The target was a bacterial YlxR domain-containing protein.

Target sequence: MIKNLKIPVRTCIGCQCKKPKKEMIRIIRTPEGKIEIDKTGKKSGRGAYLCGNVECLDIALRKNNLNRSLKQDIPLQTLDELKKAFLKNIGENN

Starting nanobody, numbered sequentially along the chain: EVQLVESGGGLVQPGGSLTLSCAASGFSVSDYAMAWYRQAPGKKRELVAGILYTGFGLYMDSVKGRFTISRDNAKNSVYLQMNSLRAEDTAVYYCATDVRVPRPGGGGTYLLLLWGQGTLVTVSS

Co-folded model of the target and the binder:
Amino acid sequence: MIKNLKIPVRTCIGCQCKKPKKEMIRIIRTPEGKIEIDKTGKKSGRGAYLCGNVECLDIALRKNNLNRSLKQDIPLQTLDELKKAFLKNIGENN
Amino acid sequence: EVQLVESGGGLVQPGGSLTLSCAASGFSVSDYAMAWYRQAPGKKRELVAGILYTGFGLYMDSVKGRFTISRDNAKNSVYLQMNSLRAEDTAVYYCATDVRVPRPGGGGTYLLLLWGQGTLVTVSS
């Protein structure tokens, strides 16, 4: 009989799929207000999760889901930097 | 029904240029982000570039400044213009997207990674 294991899952703010959080990319707003990729999964702050693909990022951006999840209007320069960092994370993890 | 077909690969000298094409059918390229990946022999498939539905292009550092991704909605196609080619760009190039597919029996959708058979680019003297 297979044991019932509680696996931490999160909902992707792009495609709305539920996946183990370790298969996703976490974007956080730190207590200081900085928006960044949380590679460790352990940084303090309000977090949002995306599947590691360009389509989920695109959906989240055009539906404004990232601003809502982090409860902040993200400046355009910060958003451009985040897009580049996200792309690099897809390449390193694939 | 849904399909991506890459073309435009070939043999080119270092410093040369190629334009790869990706024709989509069964869905509109204007509704999805699209990406180019490549796979060199013995290596993992790696992301090269992506284009958001707004037309905004994103590039890996290895190709930034040399490659340009674009979309032609009228031809339902995506392109990768490759300039200043180097030997390390030798790979099979794939066009890809994650399309939304209804789950059997309802209950929402899931993303299905779609890509074609690829087109070979060889950069050699």
């Amino acid at each position: 009989m297979i044991k019932n294991l509680k696996i931490p899952v999160r909902t992707c703010i792009g495609c709305q799929c539920k996946k183990p959080k370790k298969e996703m990319i976490r974007i956080i707003r730190t207590p200081e207000g900085k928006i960044e990729i949380d590679k460790t999964g352990k940084k303090s702050g309000r977090g949002a999760y995306l599947c590691g693909n360009v389509e989920c990022l695109d959906i989240a951006l055009r539906k404004n889901n990232l601003n809502r999840s982090l409860k902040q209007d993200i400046p355009l320069q910060t958003l451009d930097e985040l897009k580049k960092a996200f792309l690099k994370n897809i390449g390193e993890n694939n | 029904e849904v399909q991506l077909v890459e073309s435009g690969g070939g043999l080119v000298q270092p410093g040369g240029s190629l334009t790869l094409s990706c024709a989509a059918s069964g869905f509109s390229v204007s509704d999805y982000a699209m990406a180019w990946y490549r796979q060199a022999p013995g290596k993992k498939r790696e992301l090269v570039a992506g284009i958001l539905y707004t037309g905004f292009g994103l590039y890996m550092d290895s190709v930034k400044g040399r490659f340009t991704i674009s979309r032609d909605n009228a031809k339902n196609s995506v392109y990768l213009q490759m300039n200043s080619l180097r030997a390390e760009d030798t790979a099979v190039y794939y066009c890809a997207t994650d399309v939304r597919v209804p789950r059997p029996g309802g209950g929402g959708t899931y993303l299905l990674l779609l890509w074609g058979q690829g087109t070979l680019v060889t950069v050699s003297s």

All structures and binding outcomes described here were computed, and none was measured.

The first mutant carried Y59W, in the binder's CDR2, and predicted binding was reduced. Tyr59 had only grazed the target's Leu87, yet with tryptophan the binder could not be placed reliably. So light a contact did not explain the loss. The starting design remained the reference, the best design so far and the basis for the next mutant.

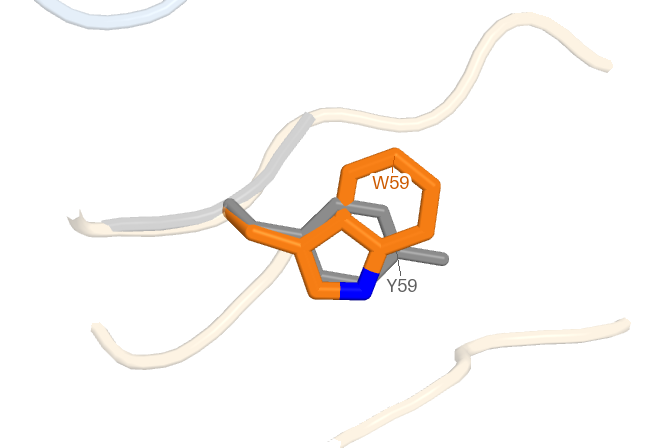
Y59W is shown with the old binder laid onto the new pose and no target residue near enough to draw; close-ups show old side chains in gray, new ones in orange and target residues in blue. Only one of the repeated predictions is pictured each time, with dashes for its possible hydrogen bonds; some don't hold up in repeat predictions, and the text doesn't count them.

L52E, also in CDR2, was disfavored by the calculation. Leu52 had rested against Asp58 on a target helix, and the mutant had no dependable pose. Bringing one carboxylate up to another may have caused repulsion, on top of the loss of leucine's packing.

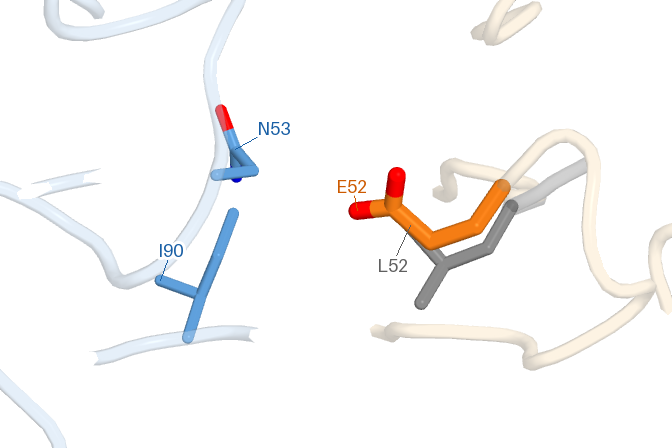
L52E is shown with the target's Asn53 and Ile90, the old binder overlaid on the new pose.

At the same position, L52T reduced predicted binding too. Threonine carries no charge, yet it also left the binding mode uncertain, so repulsion could not account for both results. Leucine's length and nonpolar shape probably suited the surface around the target's Asp58.

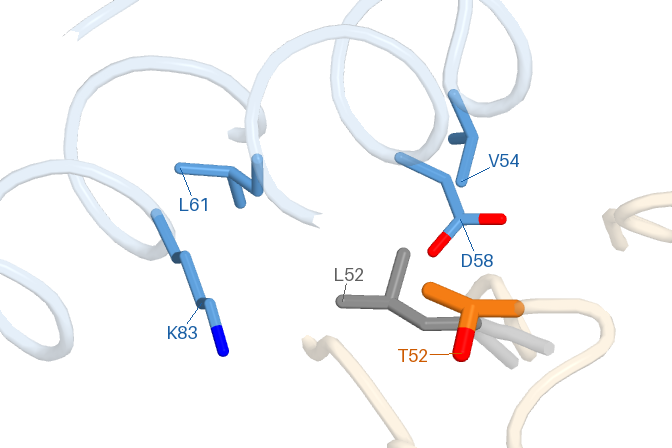
L52T is shown with the target's Val54, Asp58, Leu61 and Lys83.

One residue along, the calculation disfavored Y53W. Tyr53 had lain against the target's Asp58 and Arg62 and made a backbone hydrogen bond to Asp58. No convincing complex emerged with tryptophan, perhaps because the larger ring could not fit while that bond was kept.

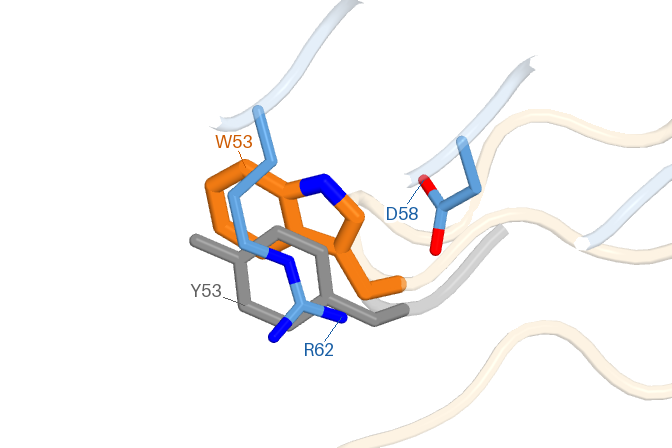
Y53W appears beside the target's Asp58 and Arg62.

In CDR3, R103M left predicted binding essentially unchanged. Arg103 had merely brushed the target's Cys17, and methionine made no lasting contact, which suggested that this side chain contributed little. The substitution was not kept.

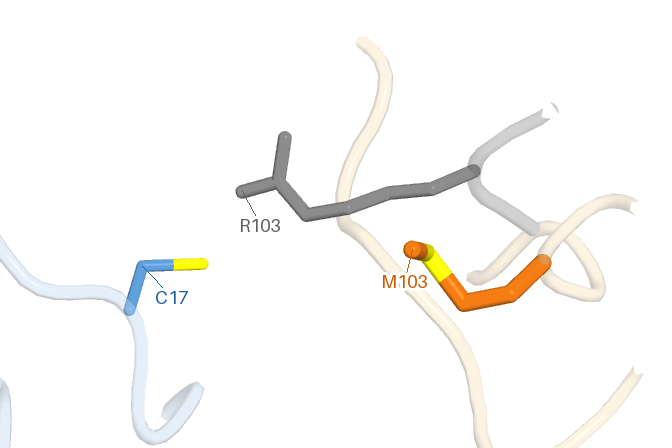
R103M is drawn with the target's Cys17.

The CDR2 substitution F56I was neither favored nor disfavored. Phe56 had leaned on Lys83, a helical residue of the target, whereas isoleucine found no steady partner. The aromatic contact thus seemed dispensable, and the reference stayed as it was.

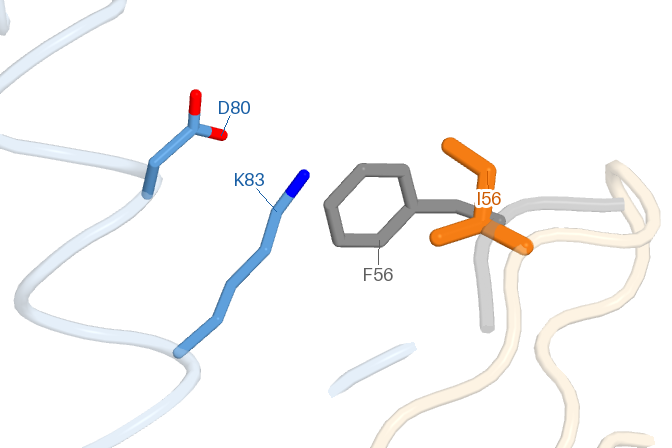
F56I is shown with the target's Asp80 and Lys83.

With Y32N, in CDR1, predicted binding was reduced. Tyr32 had made only glancing contact with the target's Glu55 and Asp58, but the asparagine mutant had no well-defined placement. The ring may have supported the binder's own loop, although the target contacts did not establish a cause.

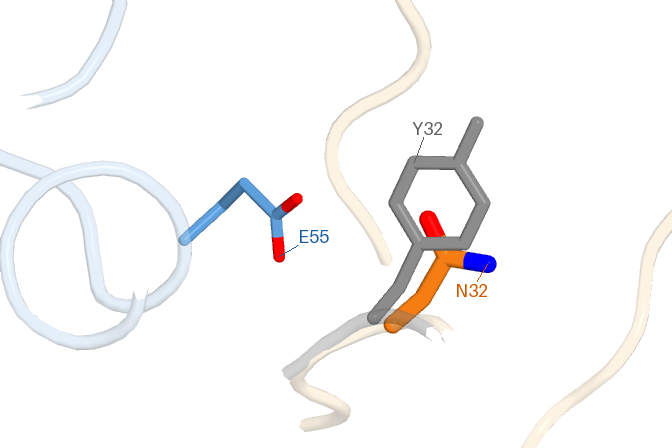
Y32N appears with the target's Glu55.

Y32D was likewise disfavored by the calculation, and again the pose was unresolved. An aspartate near the target's acidic Glu55 and Asp58 could have been repelled. Since neutral asparagine had also fared poorly, however, loss of the tyrosine was the simpler shared explanation.

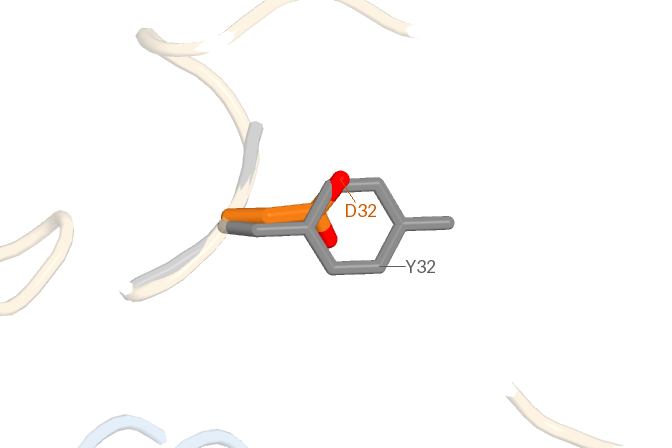
Y32D is shown with the old binder overlaid on the new pose and no target residue within drawing range.

The next mutant carried D98R, in CDR3, and predicted binding was greatly improved. Asp98 had sat against the target's Asn53 and Glu55, while Arg98 lay against Glu55 and Cys56 in a shifted pose. Replacing a negative charge with a positive one beside Glu55 plausibly drove the gain, although no salt bridge appeared in this model and the arginine came near the target's like-charged Lys19.

The shift also brought the binder's framework Leu47 onto the target's Val54. The binder's Ala33 lost its packing with Val54 and its backbone hydrogen bond to Glu55, and Tyr53 lost its packing with the target's Asp58. The benefit therefore could not be assigned to a single contact. This mutant became the reference.

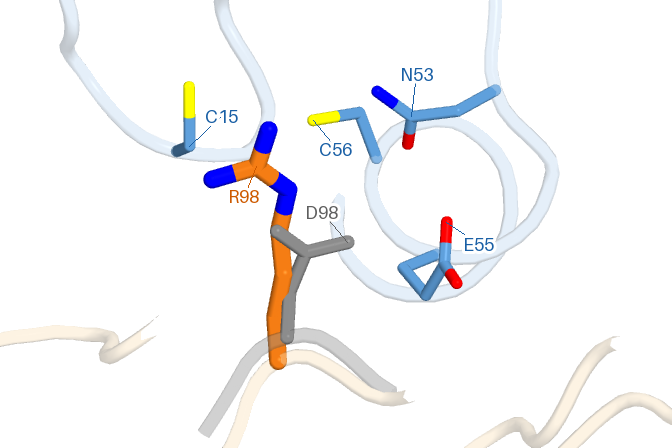
D98R is shown with the target's Cys15, Asn53, Glu55 and Cys56, the old binder overlaid on the new pose.

On that background, A33K in CDR1 was strongly disfavored. Ala33 had nestled against the target's Glu55 and Asp58, and with lysine no reliable pose was found. Those acidic neighbors might seem to invite a positive charge, but there was probably too little room for so long a side chain.

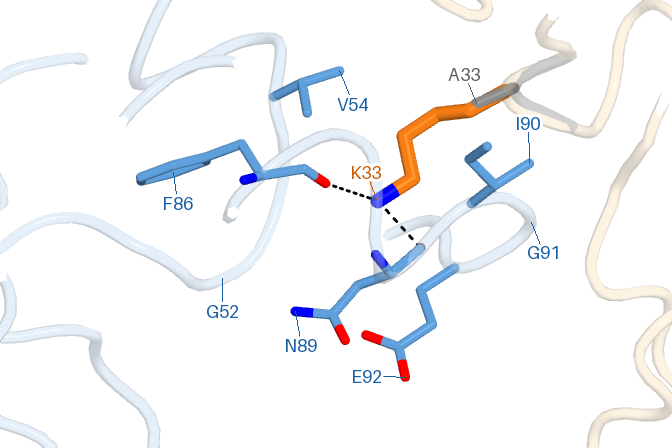
A33K is shown with the target's Gly52, Val54, Phe86, Asn89, Ile90, Gly91 and Glu92, the old binder overlaid on the new pose.

Predicted binding was about the same after L111I, in CDR3. Both isomers rested on Cys15 in a target loop, so either hydrophobic shape seemed to serve. Elsewhere, the binder's Tyr53 regained its packing with the target's Asp58, and Arg98 formed a salt bridge with the target's Glu55. These additions brought no clear advantage, and leucine was retained.

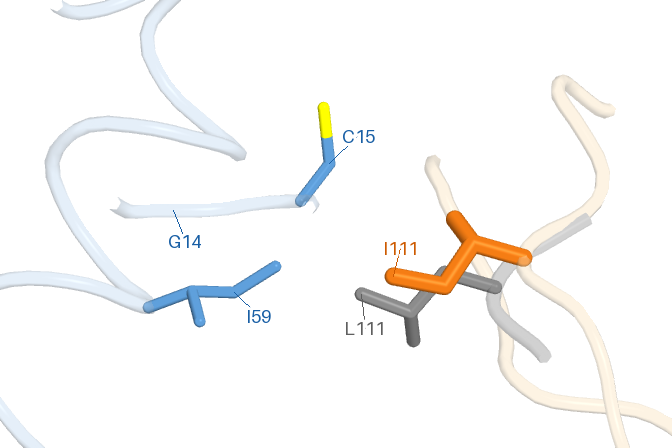
L111I is drawn with the target's Gly14, Cys15 and Ile59.

G50M, in CDR2, sharply reduced predicted binding. Gly50 had been just within reach of the target's helical Val54, and the methionine mutant could not be positioned with confidence. Having no side chain, glycine may have left the space that this helix needed to approach.

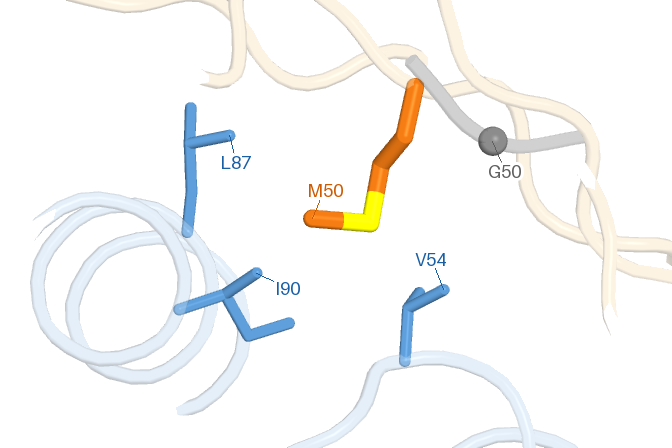
G50M appears with the target's Val54, Leu87 and Ile90.

F56D, in CDR2, was favored by the calculation. Where phenylalanine had simply lain against the target's Lys83, aspartate formed a salt bridge with it. The binder's Tyr53 also recovered its packing with the target's Asp58, and the binder's Arg100 was no longer close to the target's like-charged Lys63. Because isoleucine had made no difference on the earlier background, charge pairing seemed a likelier cause than removal of the ring. The reference now carried F56D/D98R.

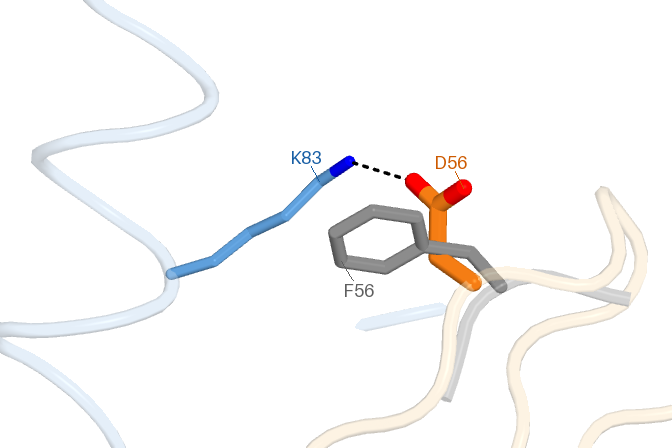
F56D is shown with the target's Lys83.

Against this reference, G50N reduced predicted binding. Asparagine made fuller contact with the target's Val54 than glycine had, and the binder's Arg98 gained a salt bridge to Glu55 and moved clear of Lys19. However, the binder's Leu47 and Leu58 lost their contacts with the target's Ile90 and Leu87, respectively. Taken with the methionine result, this suggested that a side chain at position 50 disturbed hydrophobic packing nearby, at a cost that better charge pairing did not repay.

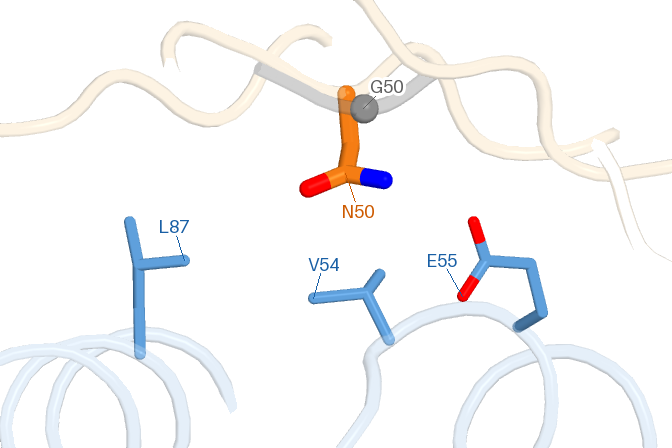
G50N is drawn with the target's Val54, Glu55 and Leu87.

The calculation was indifferent to T54S, in CDR2. Neither threonine nor serine held a steady contact with the target. The binder's neighboring Tyr53 lost its packing with the target's Asp58 at no evident cost, and the reference was kept.

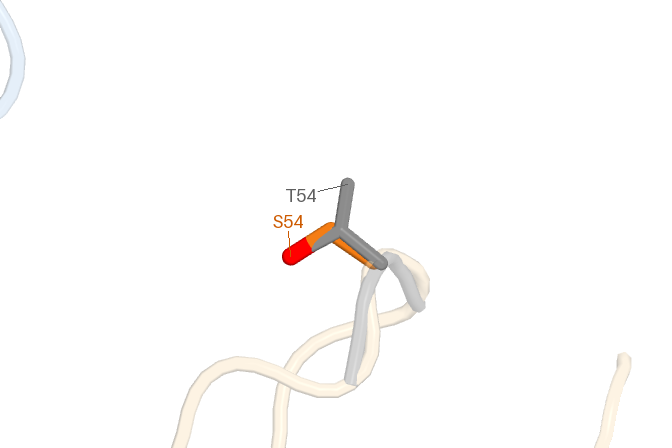
T54S is shown with no target residue near enough to draw.

L52R, in CDR2, was heavily disfavored. In the reference, Leu52 lay against the target's Asp58 and Lys83. Arginine formed a salt bridge with Asp58 and touched Val54, but it also placed its charge beside Lys83, and the binder adopted a different pose. With glutamate and threonine disfavored earlier, the position appeared to prefer a nonpolar side chain able to lie between opposite charges without repelling either.

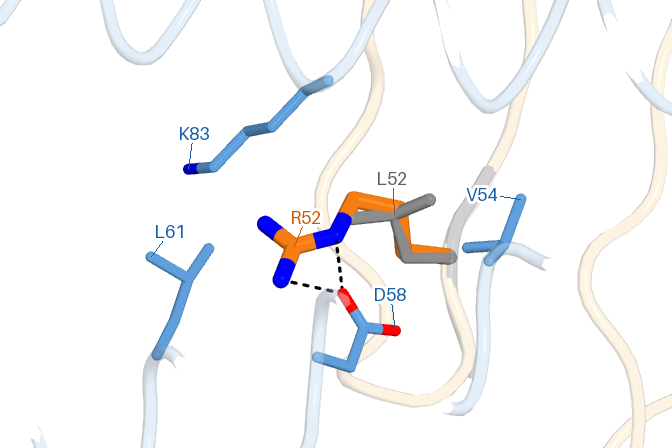
L52R is shown with the target's Val54, Asp58, Leu61 and Lys83, the old binder overlaid on the new pose.

With Y53S, predicted binding was roughly unchanged. Serine gave up the ring's packing against the target's Asp58 and Arg62, but kept the backbone hydrogen bond to Asp58 and added another hydrogen bond to it. The binder's Asp31 lost its backbone hydrogen bond to Arg62. The new bond may have offset these losses, at a position that seemed to tolerate shrinking better than enlargement. Tyrosine was retained.

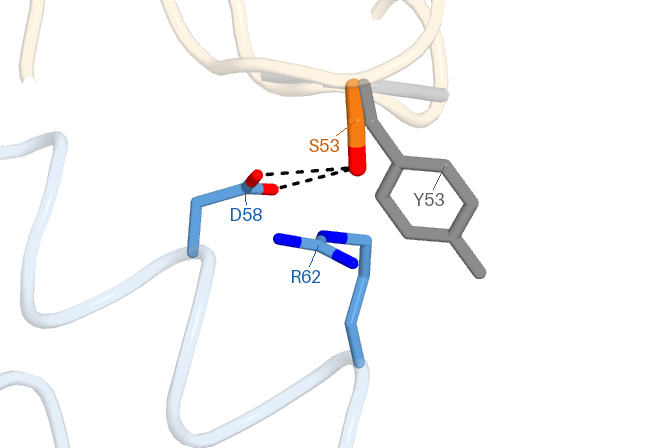
Y53S appears with the target's Asp58 and Arg62.

The best design of the series was F56D/D98R. Its predicted binding was greatly improved over the start, and its interface was modelled with moderate confidence.

Final sequence: EVQLVESGGGLVQPGGSLTLSCAASGFSVSDYAMAWYRQAPGKKRELVAGILYTGDGLYMDSVKGRFTISRDNAKNSVYLQMNSLRAEDTAVYYCATRVRVPRPGGGGTYLLLLWGQGTLVTVSS

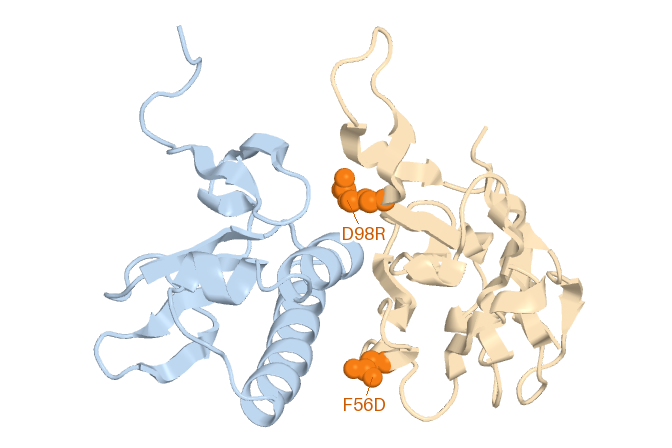
The whole final complex is shown with the target in pale blue, the binder in pale orange and the F56D/D98R side chains as orange spheres.

Overall, the predictions favored a binder with complementary charges at two places: arginine at position 98 beside the target's Glu55, and aspartate at position 56 paired with the target's Lys83. Much of the remaining interface relied on nonpolar side chains. The binder's Leu52 lay against the target's Asp58 and Lys83, Leu58 against Lys83 and Leu87, and Leu111, for which isoleucine served equally, against Cys15. The framework's Leu47 and Met60 covered the target's Leu87 and Ile90 between them, although they, like Leu58, were never varied. Backbone hydrogen bonds tied the binder's Ala33 and Tyr53 to the target's Asp58, and its Asp31 to the target's Arg62.

The calculation also preferred that the binder stay small at Ala33 and Gly50, keep tyrosine at positions 32 and 59, and carry tyrosine or serine at 53. It disfavored added bulk at 33 and 50, tryptophan at 53 and 59, and the charged or polar replacements tried at 32 and 52, even where a substitution brought a new salt bridge.